# Reshaping a nanobody's interface with a putative uridine kinase

The target is putative uridine kinase C227.14 from *Schizosaccharomyces pombe*.

Target sequence: MALQVDAPDVSSYDELYNRAVELLKHQQRVLIGLAGGPGSGKSTLCAILAKAWNERFGSEIVKIIPMDGFHYSLEELDRFDNPEKARALRGAEWTFDADLFYSLVRLMKKITDRELYAPSFDHAIGDPVVDDICVEPKNRILIFEGNYLLLNKPPWSDACKLYDIKAYLPVEHSVARARVAHRHLVSGLCATEEEAIERTDRNDMINLTFVEKNMVTPDIVLQQLRLKTVKTSSL

Starting nanobody, numbered sequentially: EVQLVESGGGLVQPGGSLTLSCAASGFTFQRDYLAWYRQAPGKKRELVALITWGGMTMYMDSVKGRFTISRDNAKNSVYLQMNSLRAEDTAVYYCAALPEPGDYSTWGQGTLVTVSS

A model of the two together, with the target as the first chain:
Amino acid sequence: MALQVDAPDVSSYDELYNRAVELLKHQQRVLIGLAGGPGSGKSTLCAILAKAWNERFGSEIVKIIPMDGFHYSLEELDRFDNPEKARALRGAEWTFDADLFYSLVRLMKKITDRELYAPSFDHAIGDPVVDDICVEPKNRILIFEGNYLLLNKPPWSDACKLYDIKAYLPVEHSVARARVAHRHLVSGLCATEEEAIERTDRNDMINLTFVEKNMVTPDIVLQQLRLKTVKTSSL
Amino acid sequence: EVQLVESGGGLVQPGGSLTLSCAASGFTFQRDYLAWYRQAPGKKRELVALITWGGMTMYMDSVKGRFTISRDNAKNSVYLQMNSLRAEDTAVYYCAALPEPGDYSTWGQGTLVTVSS
């Protein structure tokens, strides 16, 4: 019988929680910028954390705002100087509306006593949906999650000055590559494993490397959540 | 640089109506929220109404059902239709693109609404 490896270390998740709760004693709203590259599993982790924290509080204190809603629409990309390139490289930093993102982070930090709205991304239509995410006063912890939230480039770096906590979810490149390639195959974006890997290397892994080389220092480095009953692929 | 100019204020009797207008030039915040604020004598400036880029609206409780915010993106303009006006609606009204400028020098002169018999 092989030695049982210790359960995944979740102390970084508890640290993130404890820092957020301490800040809530002194301010109405806490903003968390949670970054991770393609294939890091950040969306799955955020969903797990939000569910757990909301259960602890007995209310919907956490709201997640994915960066995906801040993609330029396909119509907007078609107005770029090279629309074919813009569509082909969708997911690169410059294919997101960073100015809109920064404006909404400023708004969400400043206005805490009424409903506000952020866009979402509809994967079935492949485009943003305006005003799809409602942020209410009861949502006192906002988790912004995405690839470029800690990027050391304006206006992303300006948004970093507004997060109360900067968190980063690292991923080993071989793990990220396998997860993203699998997703491309399962989603039907690629017909074969070879196509999925080539697309992943050409686009997603370049974006992962770009983030790693160009990010501000996080306050907390998160560990991967590994559950024995959780799906092996990240969504 | 965005310039926002308020107009349409005036003296009106209780129960009356006014339409406030705010025109923008150099409107680089086209995707921003647009808002009306007001400031009555001796009170803090308060957010009256808000409209998102997508057209979702929000109002302070005391004006809900009486005031309507709208925007015309083609004209870079925001409007506030004020009906059933009350004495407590007396204030200087300001428009803004949100998030608010962090500097008082970016607020305009506003437009005075006086509700008096």

All structures and binding changes described here are computational predictions, not experimental observations.

## CDR1 and CDR2 beside target Ser103 and Tyr117

The first mutant, D32W, replaces a CDR1 aspartate that only grazes target Ser103. It is predicted to bind worse than the starting nanobody, which remains the incumbent, the best design so far. No reliable binding pose emerges, so contacts cannot explain the loss, though tryptophan may be too bulky here.

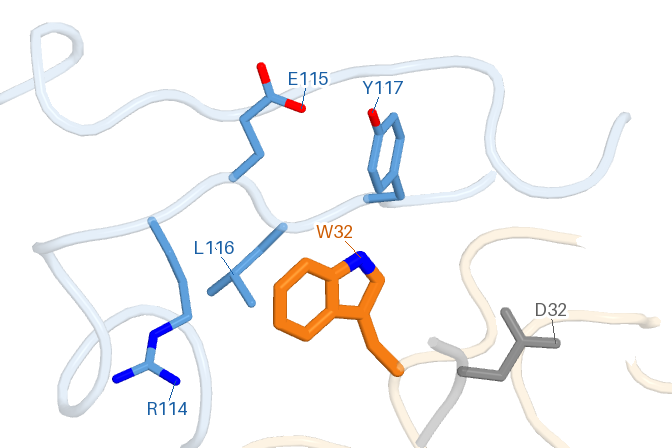
D32W near target Arg114 to Tyr117, with the old binder overlaid on the new pose, the old side chain gray, the new one orange and target residues blue. Only one of the repeated predictions is pictured each time, with dashes for its possible hydrogen bonds; the text counts only contacts that most of the models share.

In CDR2, M56F replaces a methionine resting against target Tyr117 and Asp131. The modelled interaction gets weaker. The mutant's placement is uncertain, but a rigid ring may fit this spot less well than a flexible chain.

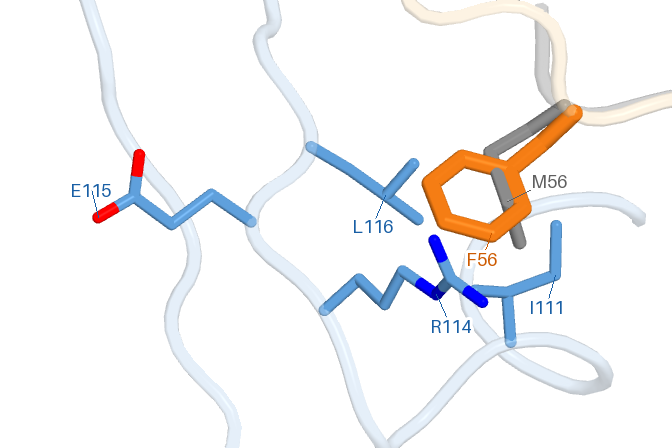
M56F in overlay, with target Ile111, Arg114, Glu115 and Leu116.

D32H returns to the aspartate at the edge of target Ser103. This mutant is predicted to bind far better and becomes the incumbent. His32 itself makes no stable target contact, but the nanobody shifts. Its Arg31 now lies against target Tyr72 and Glu76, and its Tyr33 trades target Leu107 and Leu116 for Leu100. Histidine may help indirectly, removing a negative charge near an acidic target patch without adding tryptophan's bulk.

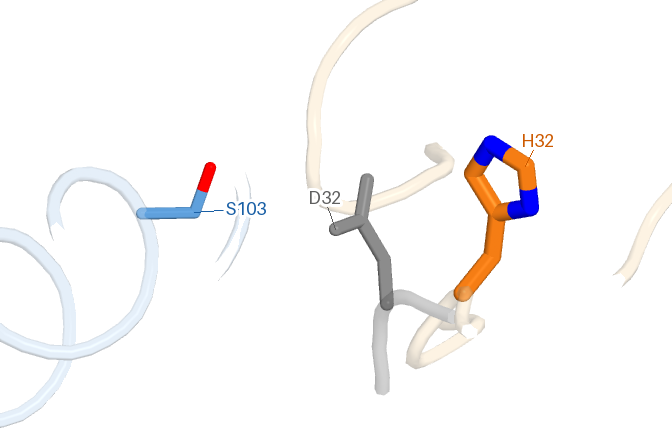
D32H beside target Ser103.

## CDR3 and the CDR2 contacts around target Asp131

E100Q neutralizes a CDR3 glutamate that forms a salt bridge with target Arg106 in the incumbent. The substitution is predicted to be harmful. Glutamine only brushes target Ser103 and Arg106, and binder Leu98 loses contact with target Leu107. Because the two side chains are similar in size, the missing charge is the likely cause.

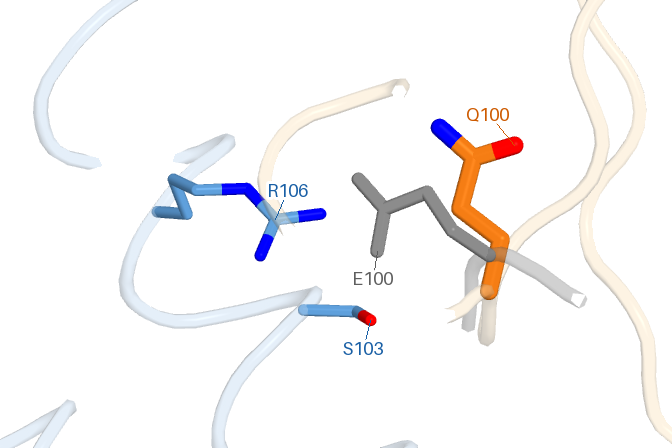
E100Q with target Ser103 and Arg106.

G54K+S105K places lysines at binder Gly54, which lightly touches target Val130 and Asp131, and Ser105, which has no consistent partner. The modelled interaction gets much weaker, and no dependable pose is found. Position 54 may lack room for a side chain, or position 105 may disfavor positive charge. The pair cannot separate these possibilities.

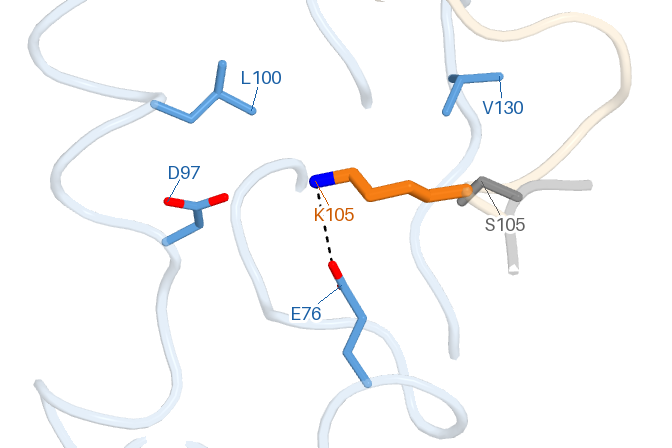
S105K in overlay, with target Glu76, Asp97, Leu100 and Val130.

T52M+S105F changes the same serine along with binder Thr52, which hydrogen-bonds to target Asp131. Predicted binding is far worse. With the pose unresolved, one plausible cost is the loss of threonine's hydroxyl, although the phenylalanine could also contribute.

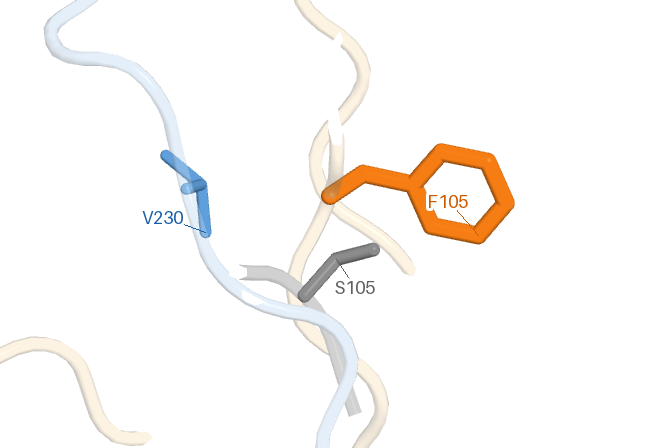
S105F in overlay, with target Val230.

G54W+E100W replaces the glycine beside target Asp131 and the glutamate paired with target Arg106. Together the substitutions are predicted to be very harmful. The nanobody has no well-defined placement, perhaps because the large rings crowd the interface while a salt bridge disappears.

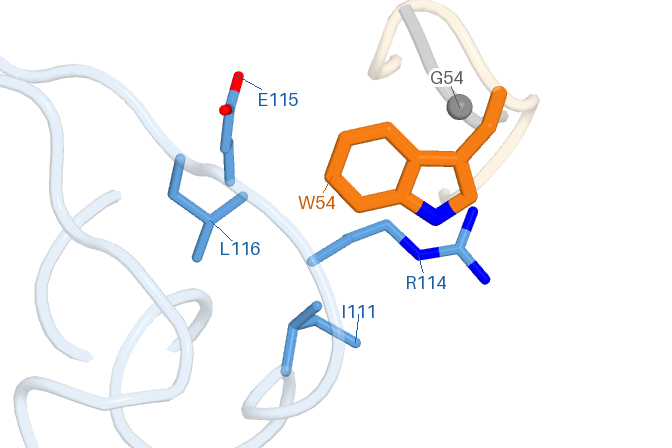
G54W in overlay, with target Ile111, Arg114, Glu115 and Leu116.

## Around target Tyr117 and Lys110

M56K+S105D alters the methionine lying on target Tyr117 and Asp131, plus the unengaged CDR3 serine. The modelled interaction gets slightly stronger, and both substitutions join D32H in the incumbent. Binder Lys56 keeps the methionine's partners, while Asp105 forms a salt bridge with target Lys110. The pose also shifts, moving binder Arg31 from target Glu76 toward Asp99, Leu100 and Ser103. The new charge pair may explain the small gain, but neither substitution is tested alone.

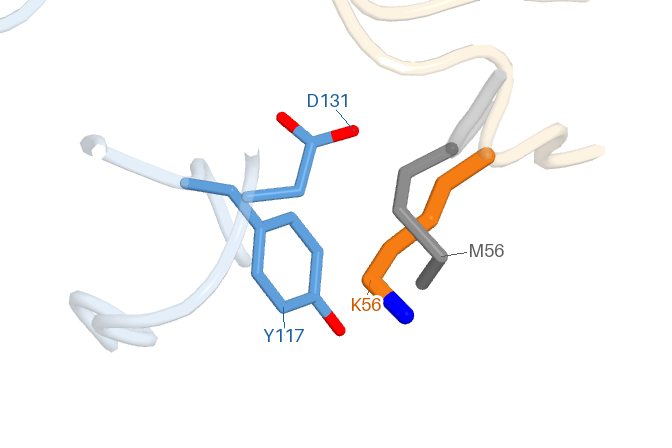
M56K with target Tyr117 and Asp131.

M58E+E100L replaces binder Met58, which leans on target Tyr117, and Glu100, now salt-bridged to target Lys110. This mutant is predicted to bind far worse. Glu58 sits against target Arg114 and Glu115, close to the latter's negative charge. Leu100 keeps a backbone hydrogen bond to target Arg106 but cannot form the salt bridge. Added repulsion and lost attraction probably both count.

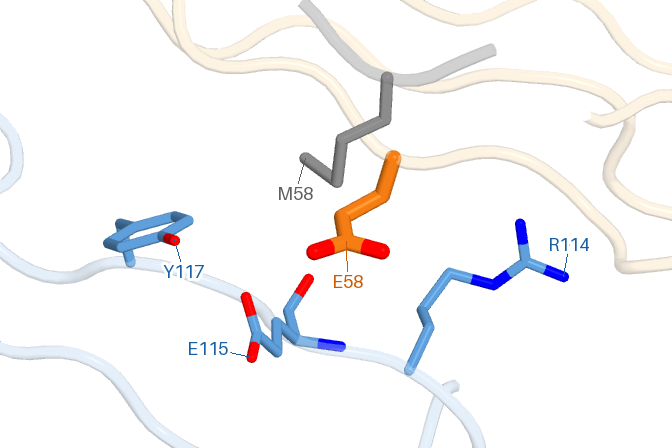
M58E among target Arg114, Glu115 and Tyr117.

K56F+M58L changes two CDR2 residues that touch target Tyr117, with the lysine also reaching target Asp131. The result is a much weaker modelled interaction. Phe56 retains both partners and Leu58 meets target Arg114 and Leu116, but the nanobody moves and its Arg31 loses a salt bridge to target Asp97. Reasonable local packing may therefore come at the expense of contacts in another loop.

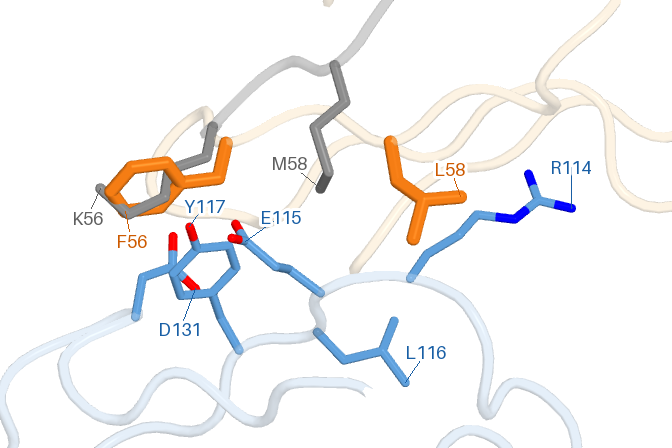
K56F+M58L with target Arg114 to Tyr117 and Asp131.

## The target's acidic patch and adjoining helix

R31I+P99H replaces binder Arg31, which pairs with target Asp97 and contacts Asp99, Leu100 and Ser103, and binder Pro99, which nestles against target Ser103, Arg106 and Leu107. The combination is predicted to be very harmful. In a shifted pose, Ile31 has no lasting contact, while His99 hydrogen-bonds to target Asp97 and touches Leu100. These contacts apparently cannot make up for the arginine's charge pairing and the proline's fit against the helix.

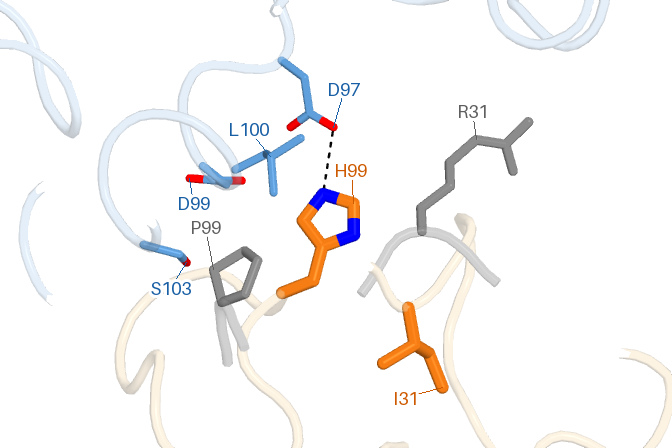
R31I+P99H in overlay, with target Asp97, Asp99, Leu100 and Ser103.

Q30R+M58Q changes binder Gln30, which has no regular target partner, and the methionine resting on target Tyr117. The mutant is predicted to bind better and takes over as the incumbent. Arg30 forms salt bridges with target Glu76 and Asp97, and its neighbor Arg31 gains one with target Asp99. Gln58 hydrogen-bonds to the backbone of target Glu115, without the repelling charge of a glutamate. Either substitution, or both, could supply the gain.

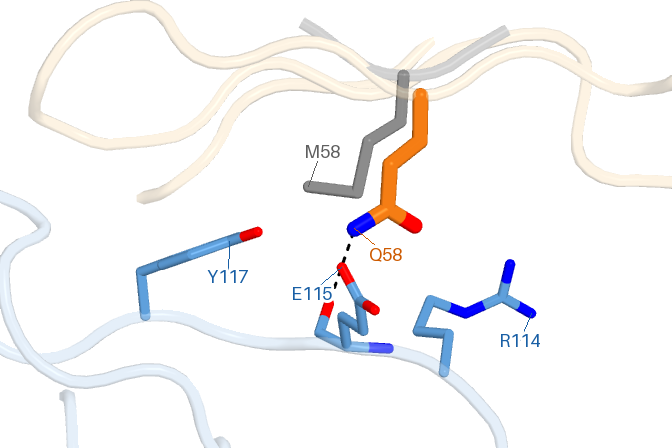
M58Q with target Arg114, Glu115 and Tyr117.

In CDR3, P101Q+G102D replaces a proline that skims target Arg106 and a glycine whose backbone hydrogen-bonds to that arginine. The modelled interaction gets far weaker. Gln101 finds no stable partner, and Asp102 loses the hydrogen bond and makes only glancing contact with target Lys110. Proline and glycine have unusual backbone preferences, so replacing them may distort the loop.

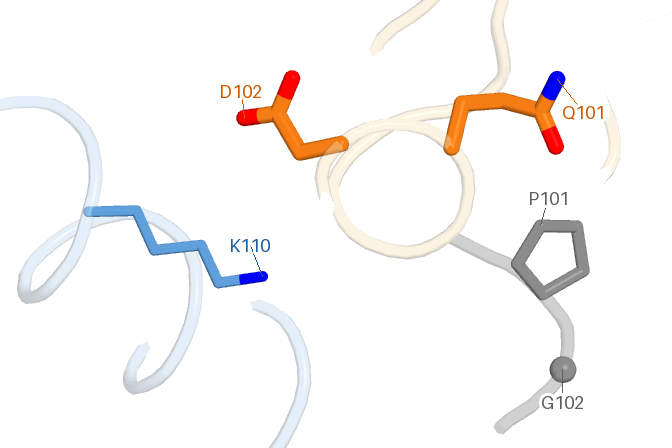
P101Q+G102D in overlay, with target Lys110.

Y33R+P99W changes the proline on the target helix and binder Tyr33, which contacts target Leu107 and Leu116 and hydrogen-bonds to the backbone of Tyr117. This mutant is predicted to bind much worse. No trustworthy pose shows why, but a charge among leucines and a large ring in proline's place could each disrupt packing.

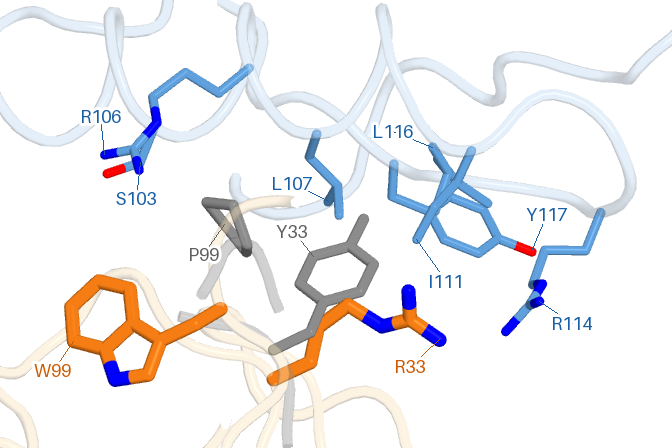
Y33R+P99W with target residues including Ser103, Arg106, Leu107, Leu116 and Tyr117.

## The whole interface

The best design of the series carries Q30R+D32H+M56K+M58Q+S105D. It is predicted to bind far better than the starting nanobody, and its interface is modelled with confidence.

Its sequence: EVQLVESGGGLVQPGGSLTLSCAASGFTFRRHYLAWYRQAPGKKRELVALITWGGKTQYMDSVKGRFTISRDNAKNSVYLQMNSLRAEDTAVYYCAALPEPGDYDTWGQGTLVTVSS

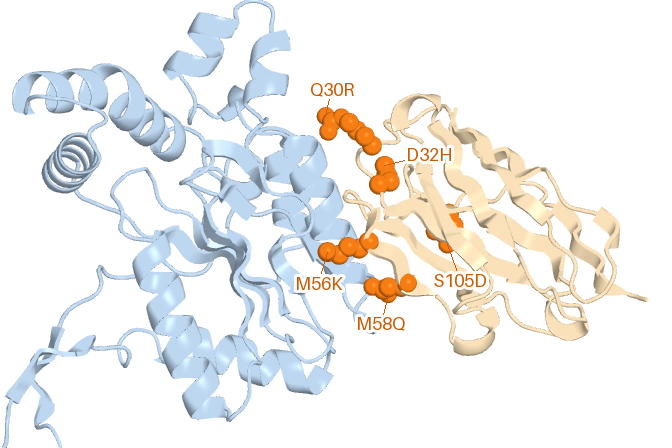
The final complex, with the target pale blue, the binder pale orange and side chains that differ from the start as orange spheres.

The predictions favor a binder that complements two oppositely charged patches. Arginines at binder positions 30 and 31 meet target Glu76, Asp97 and Asp99, while acidic side chains at binder positions 100 and 105 meet target Arg106 and Lys110. Nonpolar packing comes from binder Tyr33 on target Leu107 and Leu116, binder Trp53 on target Leu100, Leu104 and Pro119, and binder Pro99 on the helix.

At binder position 32, histidine is favored over aspartate or tryptophan despite lacking a stable contact. In CDR2, the preferred combination has Thr52 and Gly54 hydrogen-bonding to target Asp131, a flexible chain such as lysine at 56, and a neutral polar glutamine at 58.

The predictions disfavor phenylalanine at binder position 56 and loss of the negative charge at 100. They also argue against an acid facing target Glu115, large side chains at binder position 54, and replacing the Pro101 and Gly102 pair in CDR3, although these cautions rest on double mutants.